Engineer: The surface this nanobody covers is a patch of strands and adjoining loops on bacterial ribosomal protein uL24.

The target is MSIDLKKGDTIKVMAGKDRSKTGKVVGVDRKSGLLTVEGVNIRTRFERSKRQNQKGQKVQFPAPFNPSKVMLVCPNCGQITRIGHVIASSGKKLRACKKCKSSF

The starting nanobody is QVQLQESGGGLVQPGGSLRLSCAASGDTSNIFRTGWYRQSPGKQRELVATISKNGGTHHVYSVKGRFTISRENAKNAWYLQMNSLKPEDTGVYYCHALIYGQPFSWGQGTQVTVSS

The predicted pose of the binder on its target:
Amino acid sequence: MSIDLKKGDTIKVMAGKDRSKTGKVVGVDRKSGLLTVEGVNIRTRFERSKRQNQKGQKVQFPAPFNPSKVMLVCPNCGQITRIGHVIASSGKKLRACKKCKSSF
Amino acid sequence: QVQLQESGGGLVQPGGSLRLSCAASGDTSNIFRTGWYRQSPGKQRELVATISKNGGTHHVYSVKGRFTISRENAKNAWYLQMNSLKPEDTGVYYCHALIYGQPFSWGQGTQVTVSS
Repeated sequence: MSIDLKKGDTIKVMAGKDRSKTGKVVGVDRKSGLLTVEGVNIRTRFERSKRQNQKGQKVQFPAPFNPSKVMLVCPNCGQITRIGHVIASSGKKLRACKKCKSSF
Repeated sequence: QVQLQESGGGLVQPGGSLRLSCAASGDTSNIFRTGWYRQSPGKQRELVATISKNGGTHHVYSVKGRFTISRENAKNAWYLQMNSLKPEDTGVYYCHALIYGQPFSWGQGTQVTVSS
């Protein structure tokens, strides 16, 4: 399964526990179709200190999640959009905002 | 966590000019895009213009060449210079901010009326 989202995109969560949050995509696992987004699906794990004489501590991290309920924040107009596609004059396939029609 | 306040609206004759201002307060460090929307009577709120943190702008076709968005990062403020105003520009103008990790923020709106 492939997804049109890329590292560096900004998305908005449209449903679920993180509804209304926005964040930057920091990872896309194309095999599983899972997405990692700053500030979304935050989980806690215990990590040992790098120094042996210090206690470990809890850390928070964005865990991968299924992107079924996210939409793109268009980098050009800022509107919440689905992703379209256009062919540039060079023949290159680009992503396009379905609202403002600009490519990106 | 971010509060937005518009100013600068009013009544103006066709062909006239207005400058809208938006001031942001609160935790403004994660704002990455700001802009202006408007709502005309009987219509849905629509985009007018946006500006990114780095100064990149987008204006909708109906205002391109007449309206100019700008941003003053040191003051957490952005502006909409509206020239050559037409009756069709009448509506409530809302400033808008996109913020990482938070819901979008909206101002309360400022009325712009273009009428002779």

Analyst: Every structure and binding outcome here is computed, not measured. Numbering runs sequentially along each chain. Edited residues are always the binder's, and those they touch are the target's.

Engineer: Take T50W+L98P+G101N. In CDR2, T50 grazes N76 and C77. In CDR3, L98 rests on G78, and G101 makes a backbone hydrogen bond with T22. How does the variant classify?

Analyst: As strongly affinity-reducing in the prediction, with no reliable pose. Tryptophan may crowd the target's loop, or proline may distort CDR3.

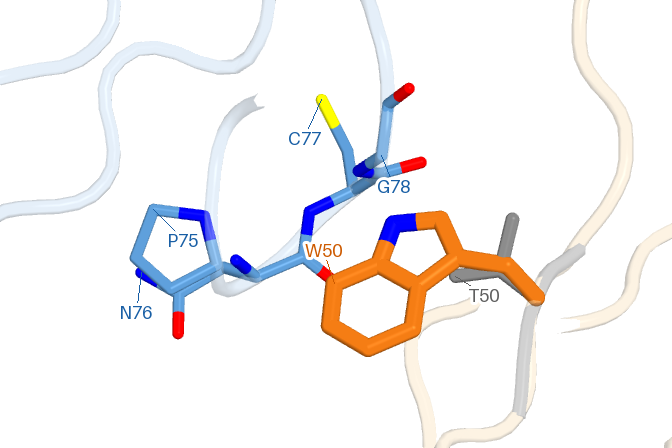
T50W overlaid on the earlier pose near N76 and C77, with the old side chain gray, the new one orange and target residues blue. Here and below, any dashes link polar atoms that lie close in one sampled model; the text goes by what most predictions agree on, which may be fewer bonds.

Engineer: CDR1's F32 lies against T10 and V73, and Y100 against G23 and K24. Would F32L+Y100T hurt?

Analyst: Yes, it's predicted to hurt, and the pose is uncertain. Removing two rings probably leaves the target's strands less well covered.

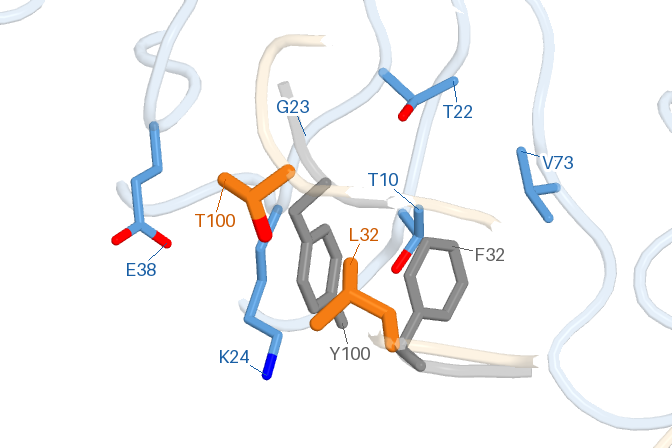
F32L and Y100T near target T10, G23, K24 and V73.

Engineer: CDR2's H58 touches target N76, C77 and C100. Is H58L+L98H+Y100N, which also replaces the contacts with G78, G23 and K24, tighter or looser?

Analyst: Far looser, as modelled. Three contacting side chains change and no dependable pose remains, so the cause is unclear.

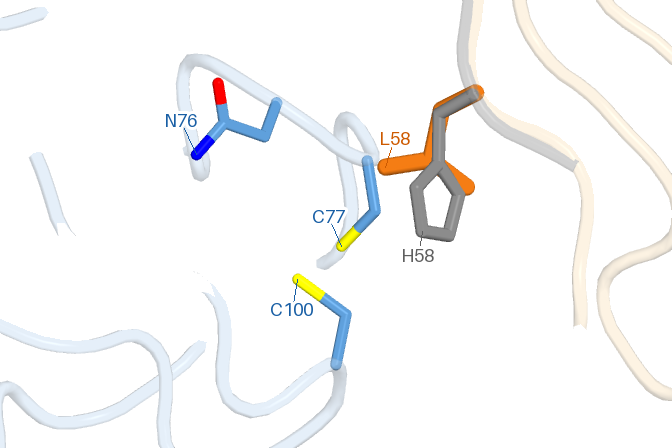
H58L overlaid on the earlier pose beside target N76, C77 and C100.

Engineer: CDR1's R33 hydrogen-bonds to the backbone of P75 and N76. Is F32I+R33F+H58L favourable, with F32 and H58 contacting as before?

Analyst: No, it's predicted to be very unfavourable, without a trustworthy pose. Phenylalanine may fit poorly against that loop, though either other edit could be responsible.

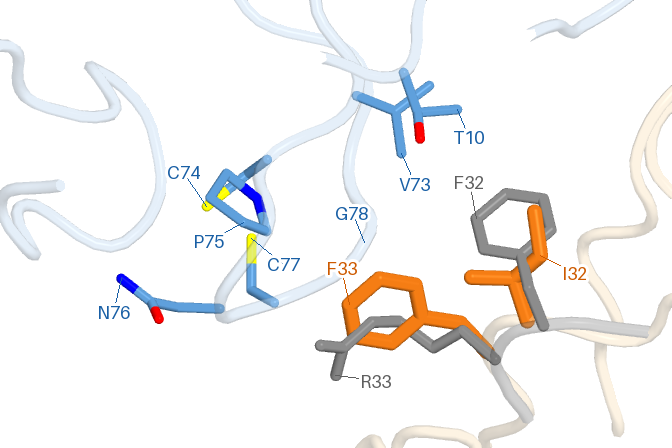
R33F and F32I near target T10, V73, P75 and N76.

Engineer: What does R33I+S52N+I99A do to engagement? R33 has those hydrogen bonds, CDR2's S52 has no steady contact, and I99 bonds to T22 through its backbone.

Analyst: Stronger engagement is predicted, making this the best design so far. I33 settles against P75 and G78, N52 brushes P75 and N76, and A99 keeps the backbone bond. Binder Q102 gains a bond to T22 and F104 reaches V73, while H58 leaves N76. A compact nonpolar side chain may suit the proline and glycine, but no edit is isolated.

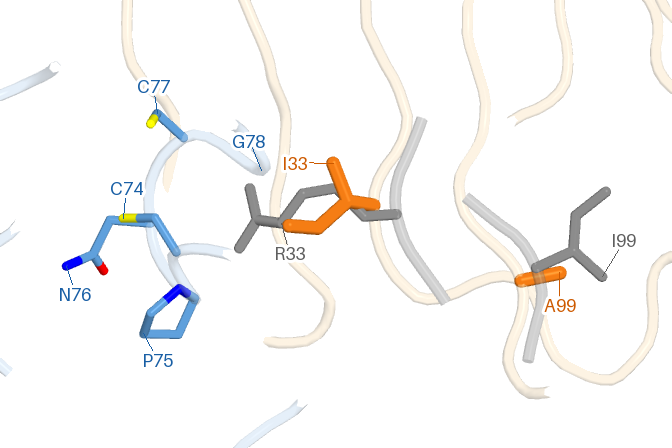
R33I and I99A, with target P75, N76 and G78.

Engineer: From that design, classify Q102L+F104Y. In CDR3, Q102's backbone bonds to T22, and F104 sits among K12, T22, V73 and I80.

Analyst: Affinity-reducing, by prediction. L102 keeps its bond, while Y104 hydrogen-bonds to the G78 backbone but loses V73. The hydroxyl may pull the ring from its nonpolar seat.

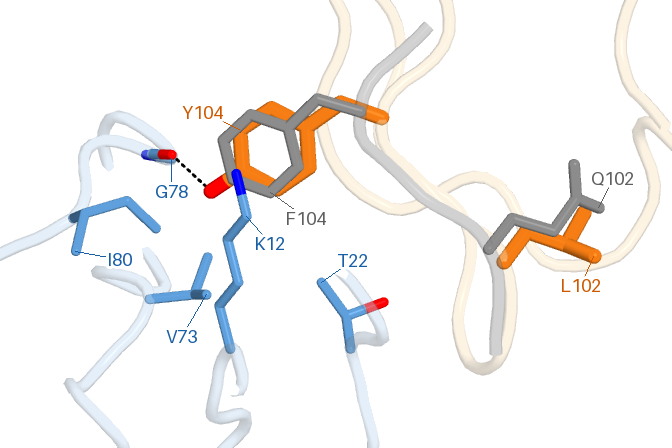
F104Y and Q102L, with target K12, T22, V73, G78 and I80.

Engineer: Would F32Y+I33Y+F104P hurt? F32 covers T10 and V73, I33 meets P75 and G78, and F104 occupies that seat.

Analyst: Yes, badly, in the prediction, and no convincing pose emerges. Proline removes a well-packed ring and tyrosine may be too large at 33, so this says little about F32Y alone.

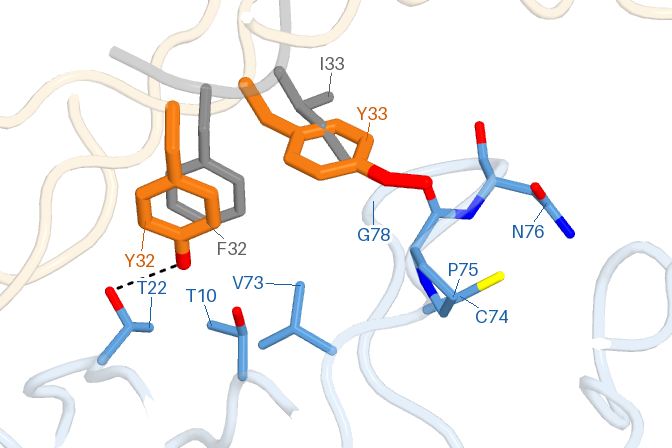
I33Y and F32Y near target T10, T22, V73 and P75.

Engineer: Is F32Y+G101E+F104M tighter or looser? It replaces the same two phenylalanines and the glycine bonded to T22.

Analyst: Much looser, as computed, with the pose unresolved. Glutamate could be repelled by the target's nearby E38, and methionine may fill the ring's place poorly.

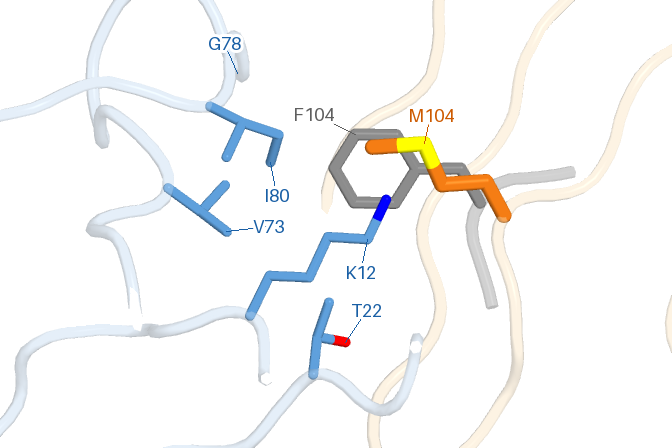
F104M near target K12, T22, V73 and I80.

Engineer: Is F32I+H58N+Y100R favourable? F32 touches T10 and V73, H58 touches target C77 and C100, and Y100 now touches T10 and K24.

Analyst: It's predicted to be about neutral, so the edits aren't kept. I32 retains only T10, and N58 only C77. R100 hydrogen-bonds to T10 but puts its positive charge beside K24. Binder L98 shifts from G78 to T22 and V73. Gains and losses may cancel.

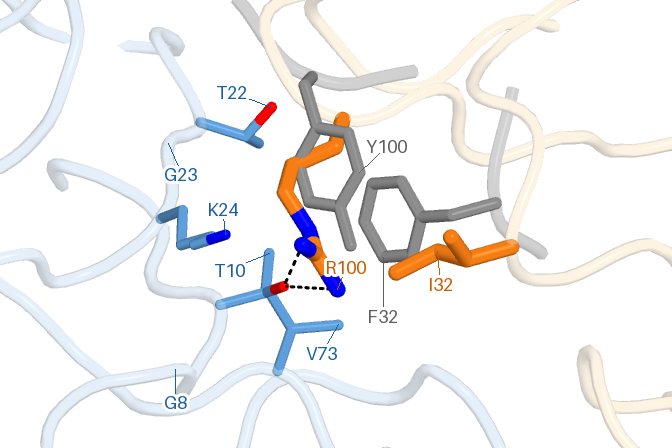
Y100R and F32I, with target T10, G23, K24 and V73.

Engineer: What follows from F32M+P103K? F32 is still on T10 and V73, and CDR3's P103 only skims S20.

Analyst: Weaker engagement is expected. M32 loses V73, K103 leans on S20, and L98 makes the same shift. V73 was also lost in the neutral variant, so giving up proline's rigidity may be the cost.

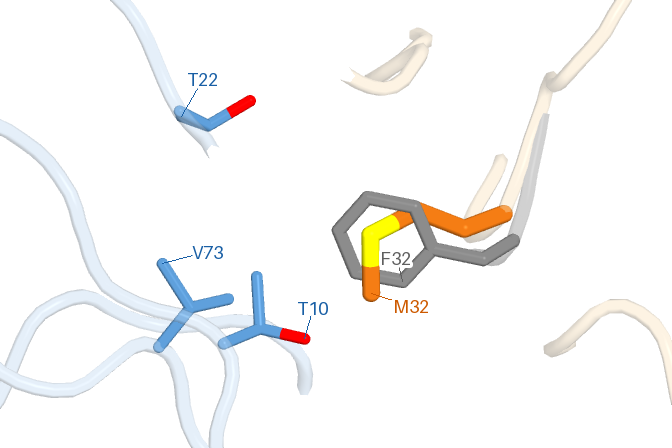
F32M beside target T10, T22 and V73.

Engineer: Classify N52D+P103H+F104V. N52 and P103 lightly touch P75, N76 and S20, while F104 contacts K12, T22, V73 and I80.

Analyst: Sharply affinity-reducing, as modelled. D52 just reaches P75. H103 hydrogen-bonds to R19 and S20 and touches K21. V104 gains a backbone bond with S20 but packs only against K12, and Q102 loses T22. The new bonds apparently can't replace the ring's packing.

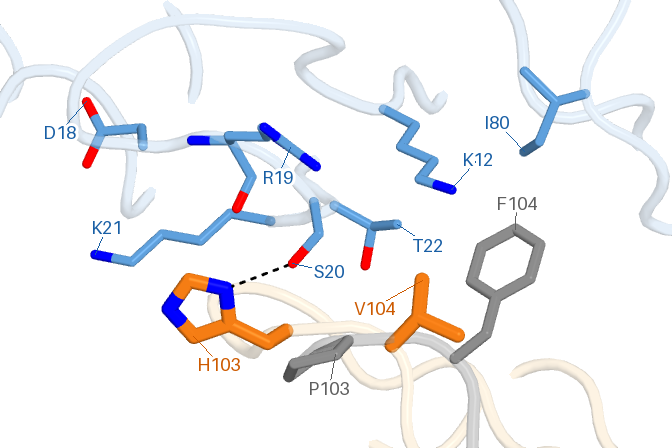
F104V and P103H, with target K12, R19, S20, K21 and I80.

Engineer: T50 now touches C77 and hydrogen-bonds to its backbone, H58 meets target C77 and C100, and Q102 bonds to T22. Would T50W+H58Y+Q102S hurt?

Analyst: Yes, it's predicted to hurt greatly, leaving no credible pose. Both variants with T50W fare this way, suggesting little room beside C77, though neither isolates it.

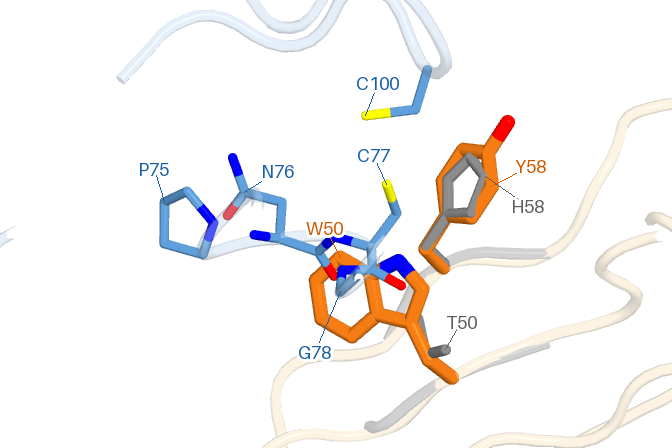
T50W and H58Y overlaid on the earlier pose near target N76, C77 and C100.

Engineer: I33 rests on P75 and G78, and P103 skims S20. Is I33L+P103R tighter or looser?

Analyst: Looser, by prediction. L33 trades P75 for C77, and R103 bonds to the R19 backbone and touches S20. T50 loses its hydrogen bond and F104 loses V73, so leucine's shape or the missing proline may shift the fit.

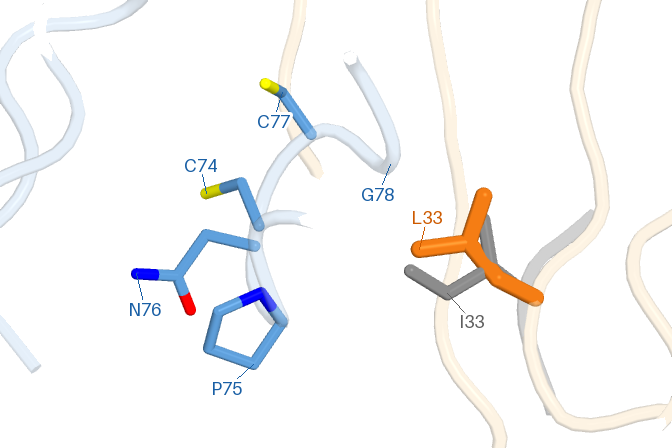
I33L beside target P75, C77 and G78.

Engineer: CDR2's K53 has no steady contact, and L98 lies on G78. Is K53S+L98I favourable?

Analyst: Yes, it's predicted to be favourable and becomes the best design so far. I98 keeps G78 and adds T22, while S53 stays out of contact. The added packing may help, as might one less positive charge near a lysine-rich target.

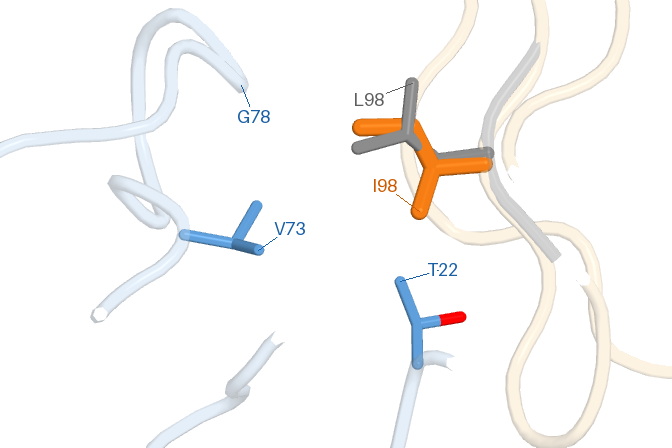
L98I near target T22, V73 and G78.

Engineer: Building on that, predict engagement for F32Y+I98G+G101R. F32 now touches just T10, I98 touches T22 and G78, and G101 has its backbone bond with T22.

Analyst: Stronger engagement is predicted, so this becomes the best design so far. Y32 covers T10, T22 and V73 and hydrogen-bonds to T22. R101 keeps the backbone bond, lies along E38 and G39, and forms a salt bridge with E38. G98 has no steady contact, and F104 loses K12. Glycine may make room for tyrosine, whose earlier variants had leucine at 98 and other edits besides.

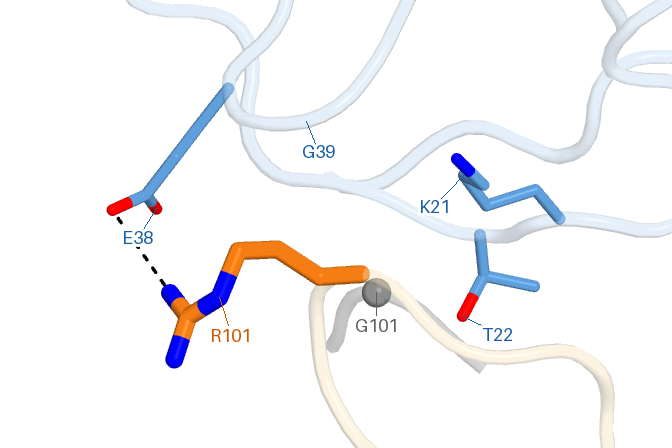
G101R with target K21, T22, E38 and G39.

Engineer: Classify Y32F+A99L+R101G. Y32 and R101 make those contacts, and A99's backbone bonds to T22.

Analyst: Strongly affinity-reducing in the prediction. F32 loses T22, and G101 loses E38 and G39, although L99 and G101 keep their backbone bonds. That suggests the hydroxyl and salt bridge matter, but leucine could share the blame.

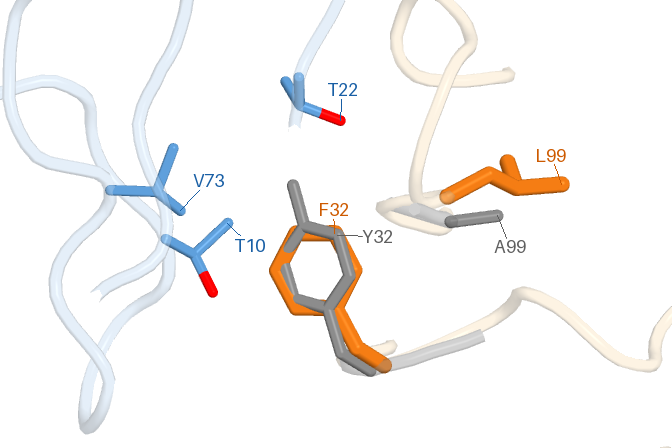
Y32F and A99L, with target T10, T22 and V73.

Engineer: Which design is best overall?

Analyst: The one carrying F32Y+R33I+S52N+K53S+L98G+I99A+G101R relative to the start. It is predicted to bind far better, with a confidently modelled interface.

Its sequence is QVQLQESGGGLVQPGGSLRLSCAASGDTSNIYITGWYRQSPGKQRELVATINSNGGTHHVYSVKGRFTISRENAKNAWYLQMNSLKPEDTGVYYCHAGAYRQPFSWGQGTQVTVSS

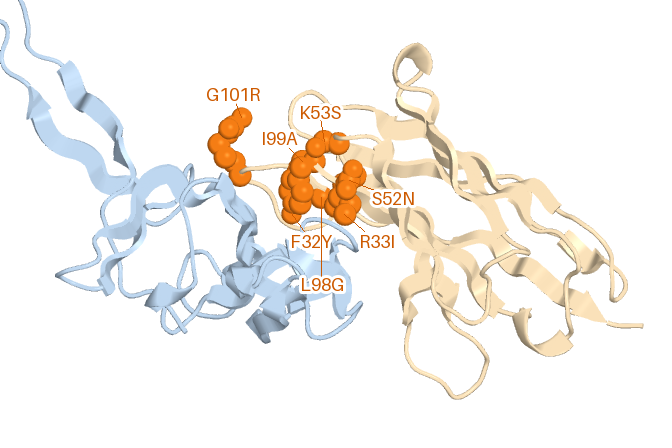
The whole final complex, with the target pale blue, the binder pale orange and side chains differing from the start as orange spheres.

Engineer: What does this target want from a binder?

Analyst: The predictions favor CDR3 backbone bonds to target T22 from binder positions 99, 101 and 102. Around these, they favor tyrosine at 32 bonding to T22, arginine at 101 pairing with E38, and phenylalanine at 104 against V73 and I80. Binder Y100 covers T10, G23 and K24, though a variant with arginine there is neutral.

Along the target's P75 to G78 stretch, they favor compact residues: I33 for packing, with T50 and N52 bonding to the backbone. Binder H58 covers target C77 and C100, and framework L47 meets Q79. Positions 98 and 99 can be small.

They disfavor variants with large rings at 33 or 50, glutamate at 101, or replacements for P103 or F104, even when new hydrogen bonds form. All these edits come in combinations, so each preference remains an inference.